The starting design is an antibody Fv that lies across the strands and neighbouring helices of its target, a DRBM domain-containing protein from Agaricomycetidae (the sequence may be just one domain of it). Every structure and outcome here is computed, and none is measured.

Target: MSSLNHPRTLLNNALQPMYGAAVHDHVRWEVYSQGPSNATTWYATIYIDDQNFGYASAPTRGAAQDAAAQQAYEHLKREKSTQSDL

Starting design: VH: QVQLVQSGAEVKKPGSSVKVSCKASGYNFAVRSMSWVRQAPGQGLEYLGIIYITHDHTNYNEKFKGRVTITADKSTSTAYMELSSLRSEDTAVYYCARPDNGAKDPGAGMDVWGQGTMVTVSS VL: DVVMTQSPLSLPVTLGQPASISCRSSQSLVDDDGNNYLYWFQQRPGQSPRRLIYKASNRDSGVPDRFSGSGSGTDFTLKISRVEAEDVGVYYCMQDVQTPFTFGQGTKLEIK

Predicted complex (target, then binder):
Amino acid sequence: MSSLNHPRTLLNNALQPMYGAAVHDHVRWEVYSQGPSNATTWYATIYIDDQNFGYASAPTRGAAQDAAAQQAYEHLKREKSTQSDL
Amino acid sequence: QVQLVQSGAEVKKPGSSVKVSCKASGYNFAVRSMSWVRQAPGQGLEYLGIIYITHDHTNYNEKFKGRVTITADKSTSTAYMELSSLRSEDTAVYYCARPDNGAKDPGAGMDVWGQGTMVTVSS
Amino acid sequence: DVVMTQSPLSLPVTLGQPASISCRSSQSLVDDDGNNYLYWFQQRPGQSPRRLIYKASNRDSGVPDRFSGSGSGTDFTLKISRVEAEDVGVYYCMQDVQTPFTFGQGTKLEIK
């Protein structure tokens, strides 16, 4: 129901004007889990052109990725705002 | 082009240790991860562990009971796997393999493999 | 540990005929993102493994379209629509939904 705000979709759409069909060539993930099976924490880092744009943890892989993607989206918005001021 | 080039074959005695190197080229080693897999003669593939190089975090297969240590040197783009207290059943080819980590597959499905390093443990 | 079970372990095939390899996992390989974290590797004689299929059904670049992966949850299949001589080798499934990552025992494909 709240899925209309998918962070990975938001990020992908923000990257489309920059890279077009090549978006996936510029995005990389590092995803791993830690802890026992009943208390697992997932960690996700997203890189855009080898720069860390987001790092998050969550109880599930998908949630960790969504949180990291949201951070990357917000990071991109701040960078675009800075470029516009020039 | 992406390459993983491993150190040469080793012959070791039981109770000793071996350290295999894996030099990466053609990509940014420091923001990726590296897995290690072995294959005993005539046998299948067995996962040893992984290092997540950005965070210097490792995860090991508990089967090896703390005998395996995986490290990385960002300045030389080289990953290492050390296996201690060697036994005859540790005779195998040892591979380094790079997890994909791409936008399409954020998992650890290994898309690039080294040529393998034969380690023979015999008295 | 997630146990991965392949069948058959030995698969003699006549050139040009189809081949099918089964992989079963002791736990679901579906993560909360809806993907199946199941992979297929090919190891030709004397060579390092090569990834063929990622996330159950996605063919790697340069892999011939006669290879296809299917399945979900705990049951997965690798199919070769028409076996060629270069397809000889051992095929492994692997999961990475949980550590340690685990492989099936391997299926040795041979030309009859």

Numbering runs sequentially along each chain rather than by an antibody scheme, and binder residues are marked heavy or light. In the starting pose, heavy CDR-H2 covers the strand surface around target E30, Y32 and Y47, while CDR-H1 reaches target R28 and D50. CDR-H3 pairs its backbone with target W29 and extends to target H24 and Q65. The light chain gathers around target T60, R61 and G62, where a helix begins. This design is the first incumbent, and a variant's changes carry forward only if it beats the incumbent.

The binder with heavy N28D+R32Y+Y52G+N101D is a weaker predicted hit than the incumbent. Originally, heavy N28 hydrogen-bonds to target D50, heavy R32 lies by target R28, heavy Y52 rests on target E30 and Y32, and heavy N101 bonds to the backbone of target W29. The variant cannot be placed reliably. Removing an aromatic ring and putting acids near target D50 and E30 could outweigh any relief from losing the arginine pairing, but no single change can be blamed.

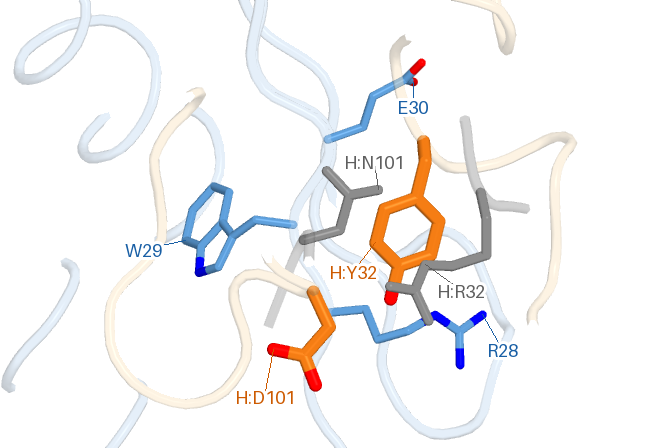
Heavy N101D and R32Y near target R28, W29 and E30, with old side chains in gray, new ones in orange and target residues in blue. Dashes in these pictures mark polar contacts in a single prediction; some don't hold up in repeat predictions, and the text doesn't count them.

The bottom line on heavy A103L + light D32Q+D33Y+Y37E is much poorer predicted binding. In the incumbent, heavy A103 of CDR-H3 nestles against target H24 and V27. In CDR-L1, light D32 hydrogen-bonds to target T60 and G62, light D33 grazes target R8 and Q65, and light Y37 leans on target R61. No dependable pose emerges afterward. Crowding by leucine and disruption at the helix start are both plausible.

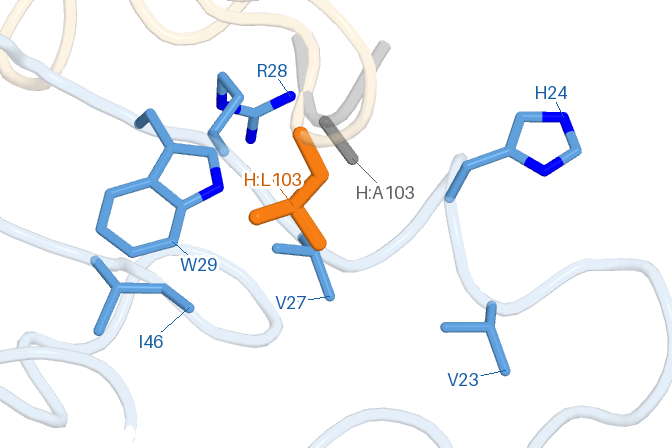
Heavy A103L, with the variant laid onto the earlier design's pose, near target H24, V27 and W29.

Weighed against the incumbent, the heavy A103S variant is predicted to bind equally well. Serine keeps alanine's contacts with target H24 and V27 and adds a hydrogen bond to the backbone of target H24. That bond may only repay the cost of taking a hydroxyl out of water. Alanine stays.

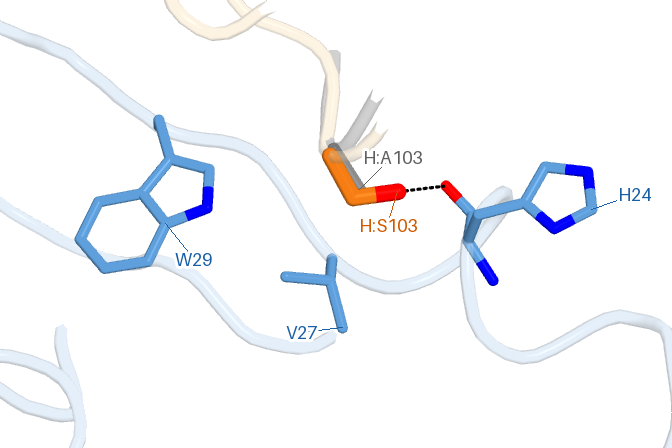
Heavy A103S beside target H24, V27 and W29.

Introducing heavy H57Y raises the binder's predicted affinity. This CDR-H2 histidine lies against target Y32 and Q34, and tyrosine keeps both contacts while reaching the backbone of target S33 with a hydrogen bond. Nearby, heavy H55 gains contact with target Y32, and heavy T54 loses its close fit against target Y47. A larger ring with a polar tip seems to suit this partly aromatic, partly polar strand. The variant becomes the incumbent.

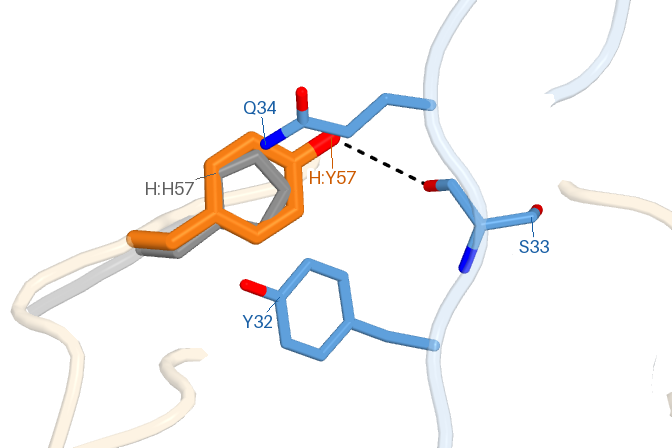
Heavy H57Y alongside target Y32, S33 and Q34.

If heavy T54H is introduced, binding is expected to stay about the same. The CDR-H2 threonine hydrogen-bonds to target Y47, whereas histidine rests against that residue instead. It looks like an even trade of one kind of contact for another, and threonine remains.

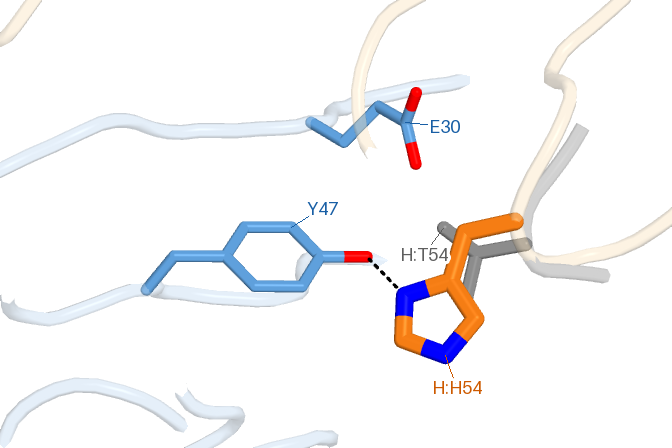
Heavy T54H with target E30 and Y47.

With heavy I53L+T54G+H55N + light D32F, the modelled association deteriorates sharply. Heavy I53 only brushes target E30, but the other original residues all make hydrogen bonds: heavy T54 to target Y47, heavy H55 to target E30 and T45, and light D32 to target T60 and G62. The variant has no trustworthy pose. Disturbing polar contacts in two separate patches is a likely cause, though their shares cannot be separated.

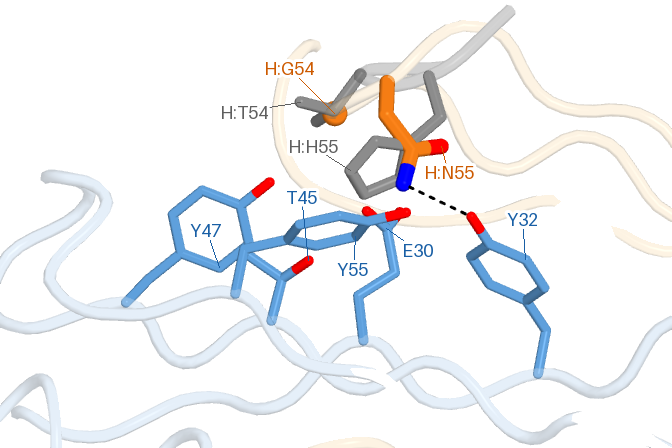
Heavy H55N and T54G among target E30, Y32, T45 and Y47.

The binder with heavy N101P is predicted to be a weaker hit than the incumbent. The CDR-H3 asparagine lies against target W29, and their backbones share a hydrogen bond. Proline loses both interactions and meets target R28 instead, while heavy H55 loses its bond to target E30. Proline has no backbone NH and restricts the loop's shape, either of which could spoil pairing with a strand.

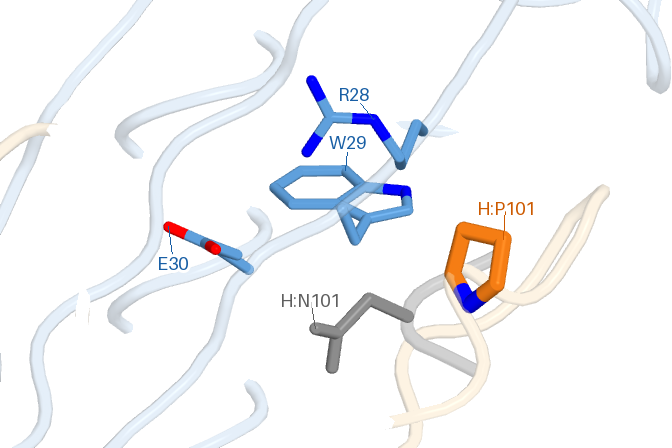
Heavy N101P next to target R28, W29 and E30.

The bottom line on heavy Y52W is far poorer computed binding. Tyrosine at this CDR-H2 position sits against target E30 and Y32, and with tryptophan the complex cannot be modelled with confidence. Being aromatic is apparently not enough here: the wider double ring may not fit the space that tyrosine fills.

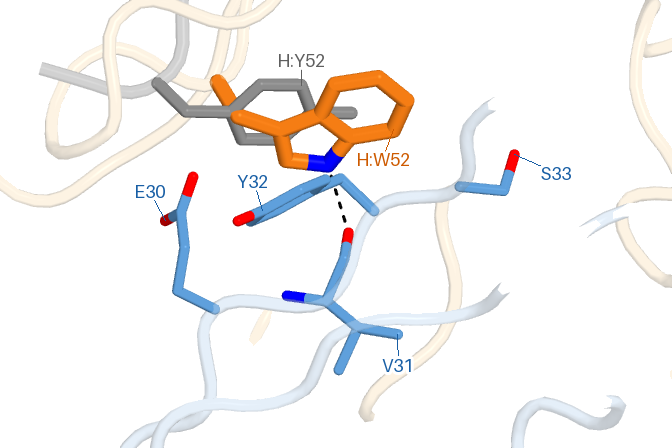
Heavy Y52W by target E30, V31, Y32 and S33.

Set against the incumbent, the light D32Y variant is predicted to bind far worse. Aspartate hydrogen-bonds to target T60 and the backbone of target G62, while the tyrosine variant finds no convincing placement. The first turn of a helix exposes backbone NH groups that welcome a small, negatively charged acceptor, a role that a bulky neutral ring probably cannot fill.

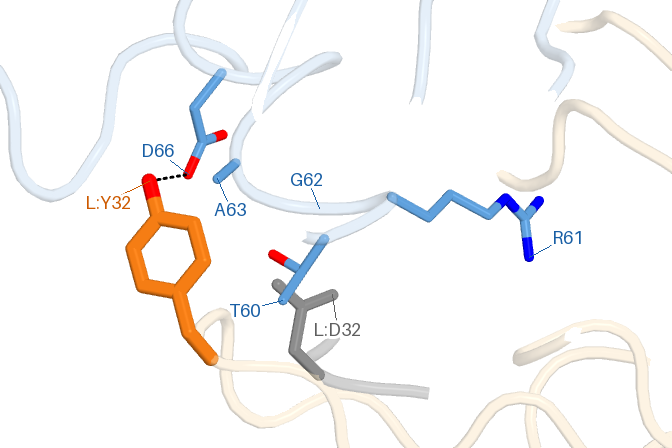
Light D32Y near target T60, R61, G62 and A63.

Introducing light Y37W raises the modelled affinity for the target. Both the old and new CDR-L1 rings lie against target R61. Tryptophan offers a broader, electron-rich face, which may make a better partner for arginine's flat, positively charged group. The gain comes even though heavy Y57 loses its bond to the backbone of target S33. Light Y37W joins heavy H57Y in the incumbent.

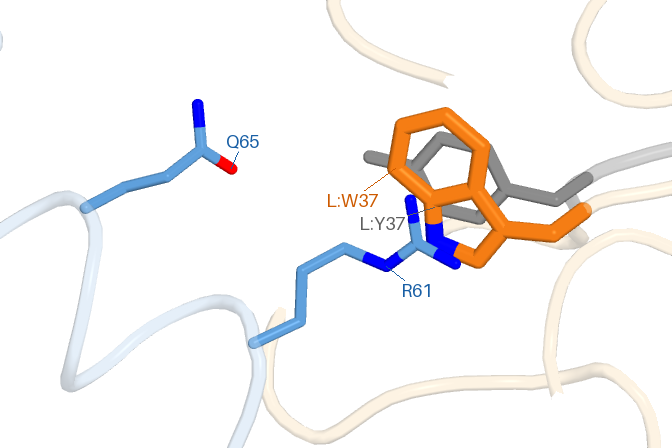
Light Y37W with target R61 and Q65.

If heavy G102S is introduced, predicted binding stays about the same. Glycine and serine alike make only glancing contact with target V27 and W29, so this CDR-H3 position seems to have room for a small side chain but little use for it. The incumbent stands.

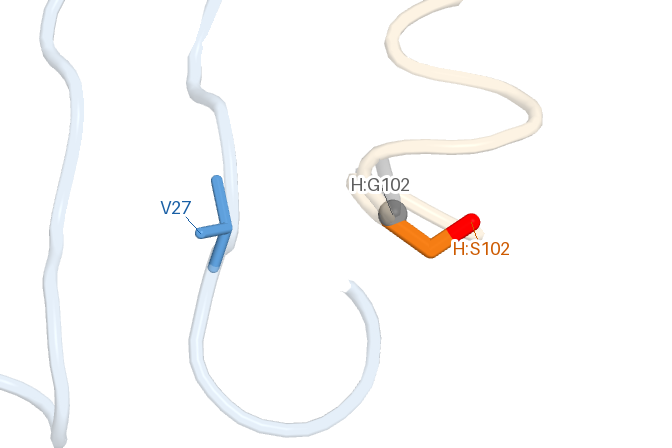
Heavy G102S beside target V27.

With light D32L, the computed association falls off steeply. The aspartate it replaces bonds to target T60 and G62, and the variant yields no reliable pose. Leucine is much nearer aspartate's size than tyrosine is, yet both fare badly. That points to the loss of charge and hydrogen bonding, more than to bulk alone.

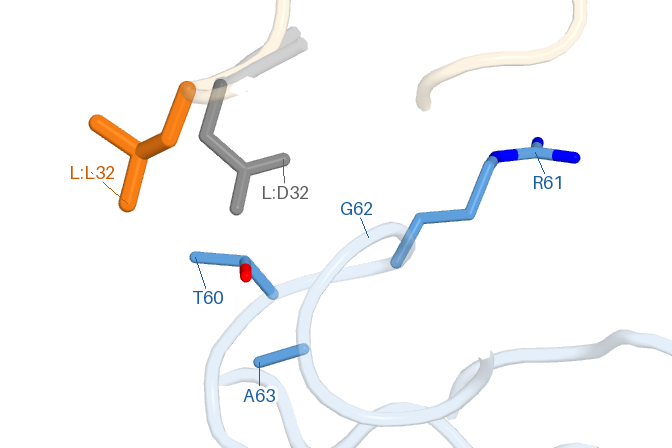
Light D32L by target T60, R61, G62 and A63.

The binder with light D96Q comes out as a weaker predicted hit. In CDR-L3, the aspartate holds target R61 through a salt bridge and a backbone hydrogen bond, whereas glutamine makes no lasting contact with the target. Light D31 picks up a salt bridge to target R61, and heavy S33 and N101 replace heavy H55 in bonding to target E30. These shifts apparently do not compensate, suggesting that the exact location of the negative charge matters.

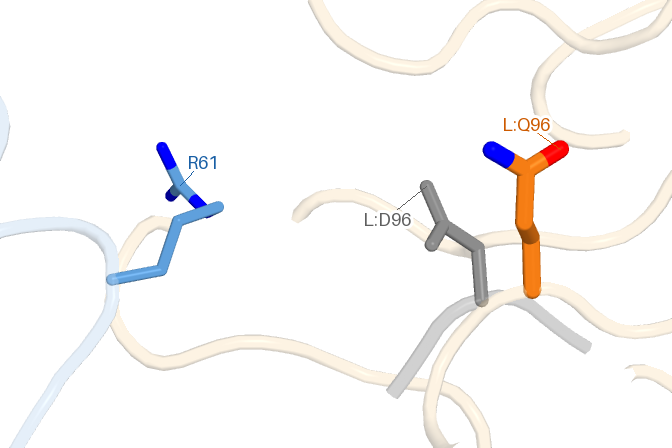
Light D96Q and target R61.

The bottom line on heavy V31I+N101G+G102S+K104R is improved predicted binding. In CDR-H1, heavy I31 keeps valine's contacts with target R28 and D50, including the backbone hydrogen bond to the former, and its extra carbon extends its reach to target Y47. Heavy G101 gives up side-chain contact with target W29 but preserves the backbone pairing that proline lost. Heavy S102 stays at the fringe, and heavy R104 only skims target H24 and D25, where lysine lay against target H24.

The added nonpolar contact from isoleucine is an attractive explanation, but the changes arrive together and none can claim the credit. All four pass into the incumbent.

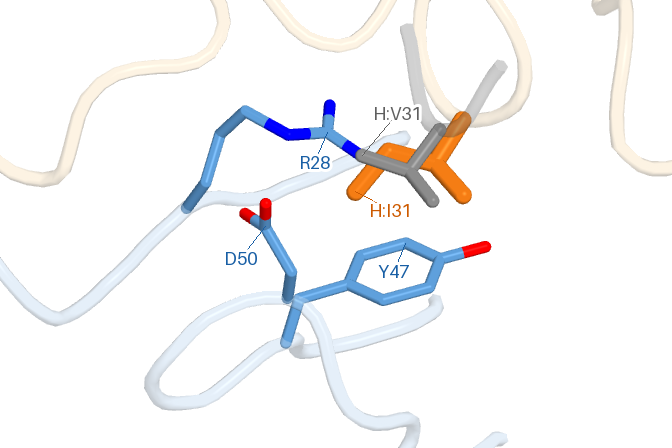
Heavy V31I among target R28, Y47 and D50.

Compared with the incumbent, the heavy P106L variant is predicted to bind worse. The CDR-H3 proline sits against target W29 and Q65. Leucine keeps those contacts and adds target V31, but heavy I31 loses its backbone bond to target R28. Proline's rigidity may help set the loop's shape, which could be worth more than the extra contact.

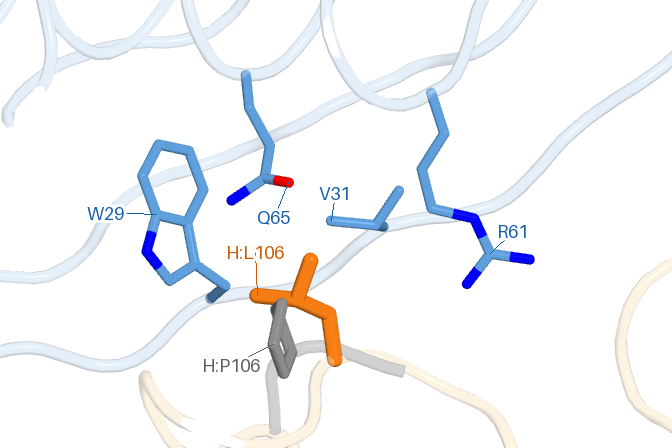
Heavy P106L with target W29, V31, R61 and Q65.

Introducing heavy T54F leaves the expected affinity about where it is. Threonine's hydrogen bond to target Y47 gives way to faint contacts with target E30, Y47 and N52. Heavy S33 gains a backbone bond to target E30 as heavy H55 loses its own bond there, and heavy P106 slips away from target Q65. The contacts do not make clear why this balances out. Threonine is retained.

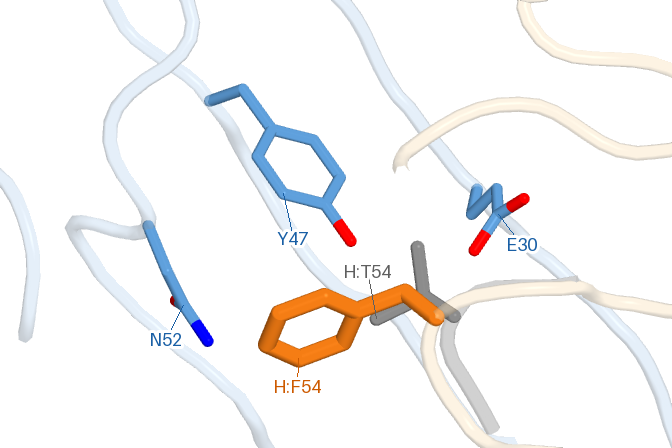
Heavy T54F near target E30, Y47 and N52.

If heavy A103S is introduced into the present incumbent, binding is again predicted to stay about the same. Serine keeps alanine's contact with target V27 and trades a snug fit against target H24 for a hydrogen bond to it, while heavy I31 loses its backbone bond to target R28. The hydroxyl seems to bring no net benefit, and the change is not kept.

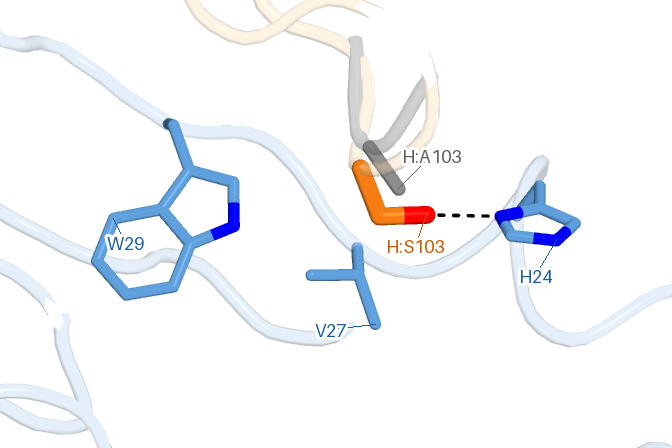
Heavy A103S alongside target H24, V27 and W29.

The best design overall carries heavy V31I+H57Y+N101G+G102S+K104R and light Y37W. It is predicted to bind far better than the starting design, and its interface is modelled with confidence.

Final design: VH: QVQLVQSGAEVKKPGSSVKVSCKASGYNFAIRSMSWVRQAPGQGLEYLGIIYITHDYTNYNEKFKGRVTITADKSTSTAYMELSSLRSEDTAVYYCARPDGSARDPGAGMDVWGQGTMVTVSS VL: DVVMTQSPLSLPVTLGQPASISCRSSQSLVDDDGNNWLYWFQQRPGQSPRRLIYKASNRDSGVPDRFSGSGSGTDFTLKISRVEAEDVGVYYCMQDVQTPFTFGQGTKLEIK

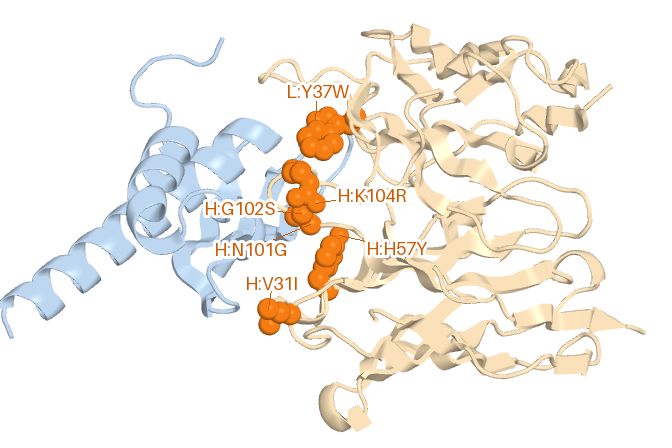
The whole final complex, with the target in pale blue, the binder in pale orange and side chains that differ from the start as orange spheres.

Against this target, the predictions favor acids and a broad aromatic ring at the helix start. Light D32 bonds to target T60, light D96 pairs with target R61, and tryptophan does better than tyrosine against that arginine at light position 37. On the strand surface around target E30, Y32 and Q34, they favor tyrosines at heavy positions 52 and 57, with heavy H55 supplying hydrogen bonds to target E30 and T45, although that histidine is never changed alone.

Around target W29, the predictions favor a backbone free to pair with the strand at heavy position 101, as with asparagine or glycine, and proline at heavy position 106. Heavy I31 fits against target R28, Y47 and D50, though its benefit is seen only within a group of changes. There is latitude at heavy position 54, which accepts histidine or phenylalanine, and at heavy positions 102 and 103, which accept serine. The changes to avoid are hydrophobic or aromatic replacements for light D32, neutralizing light D96, enlarging heavy Y52 to tryptophan, putting proline at heavy position 101, and trading heavy P106 for leucine.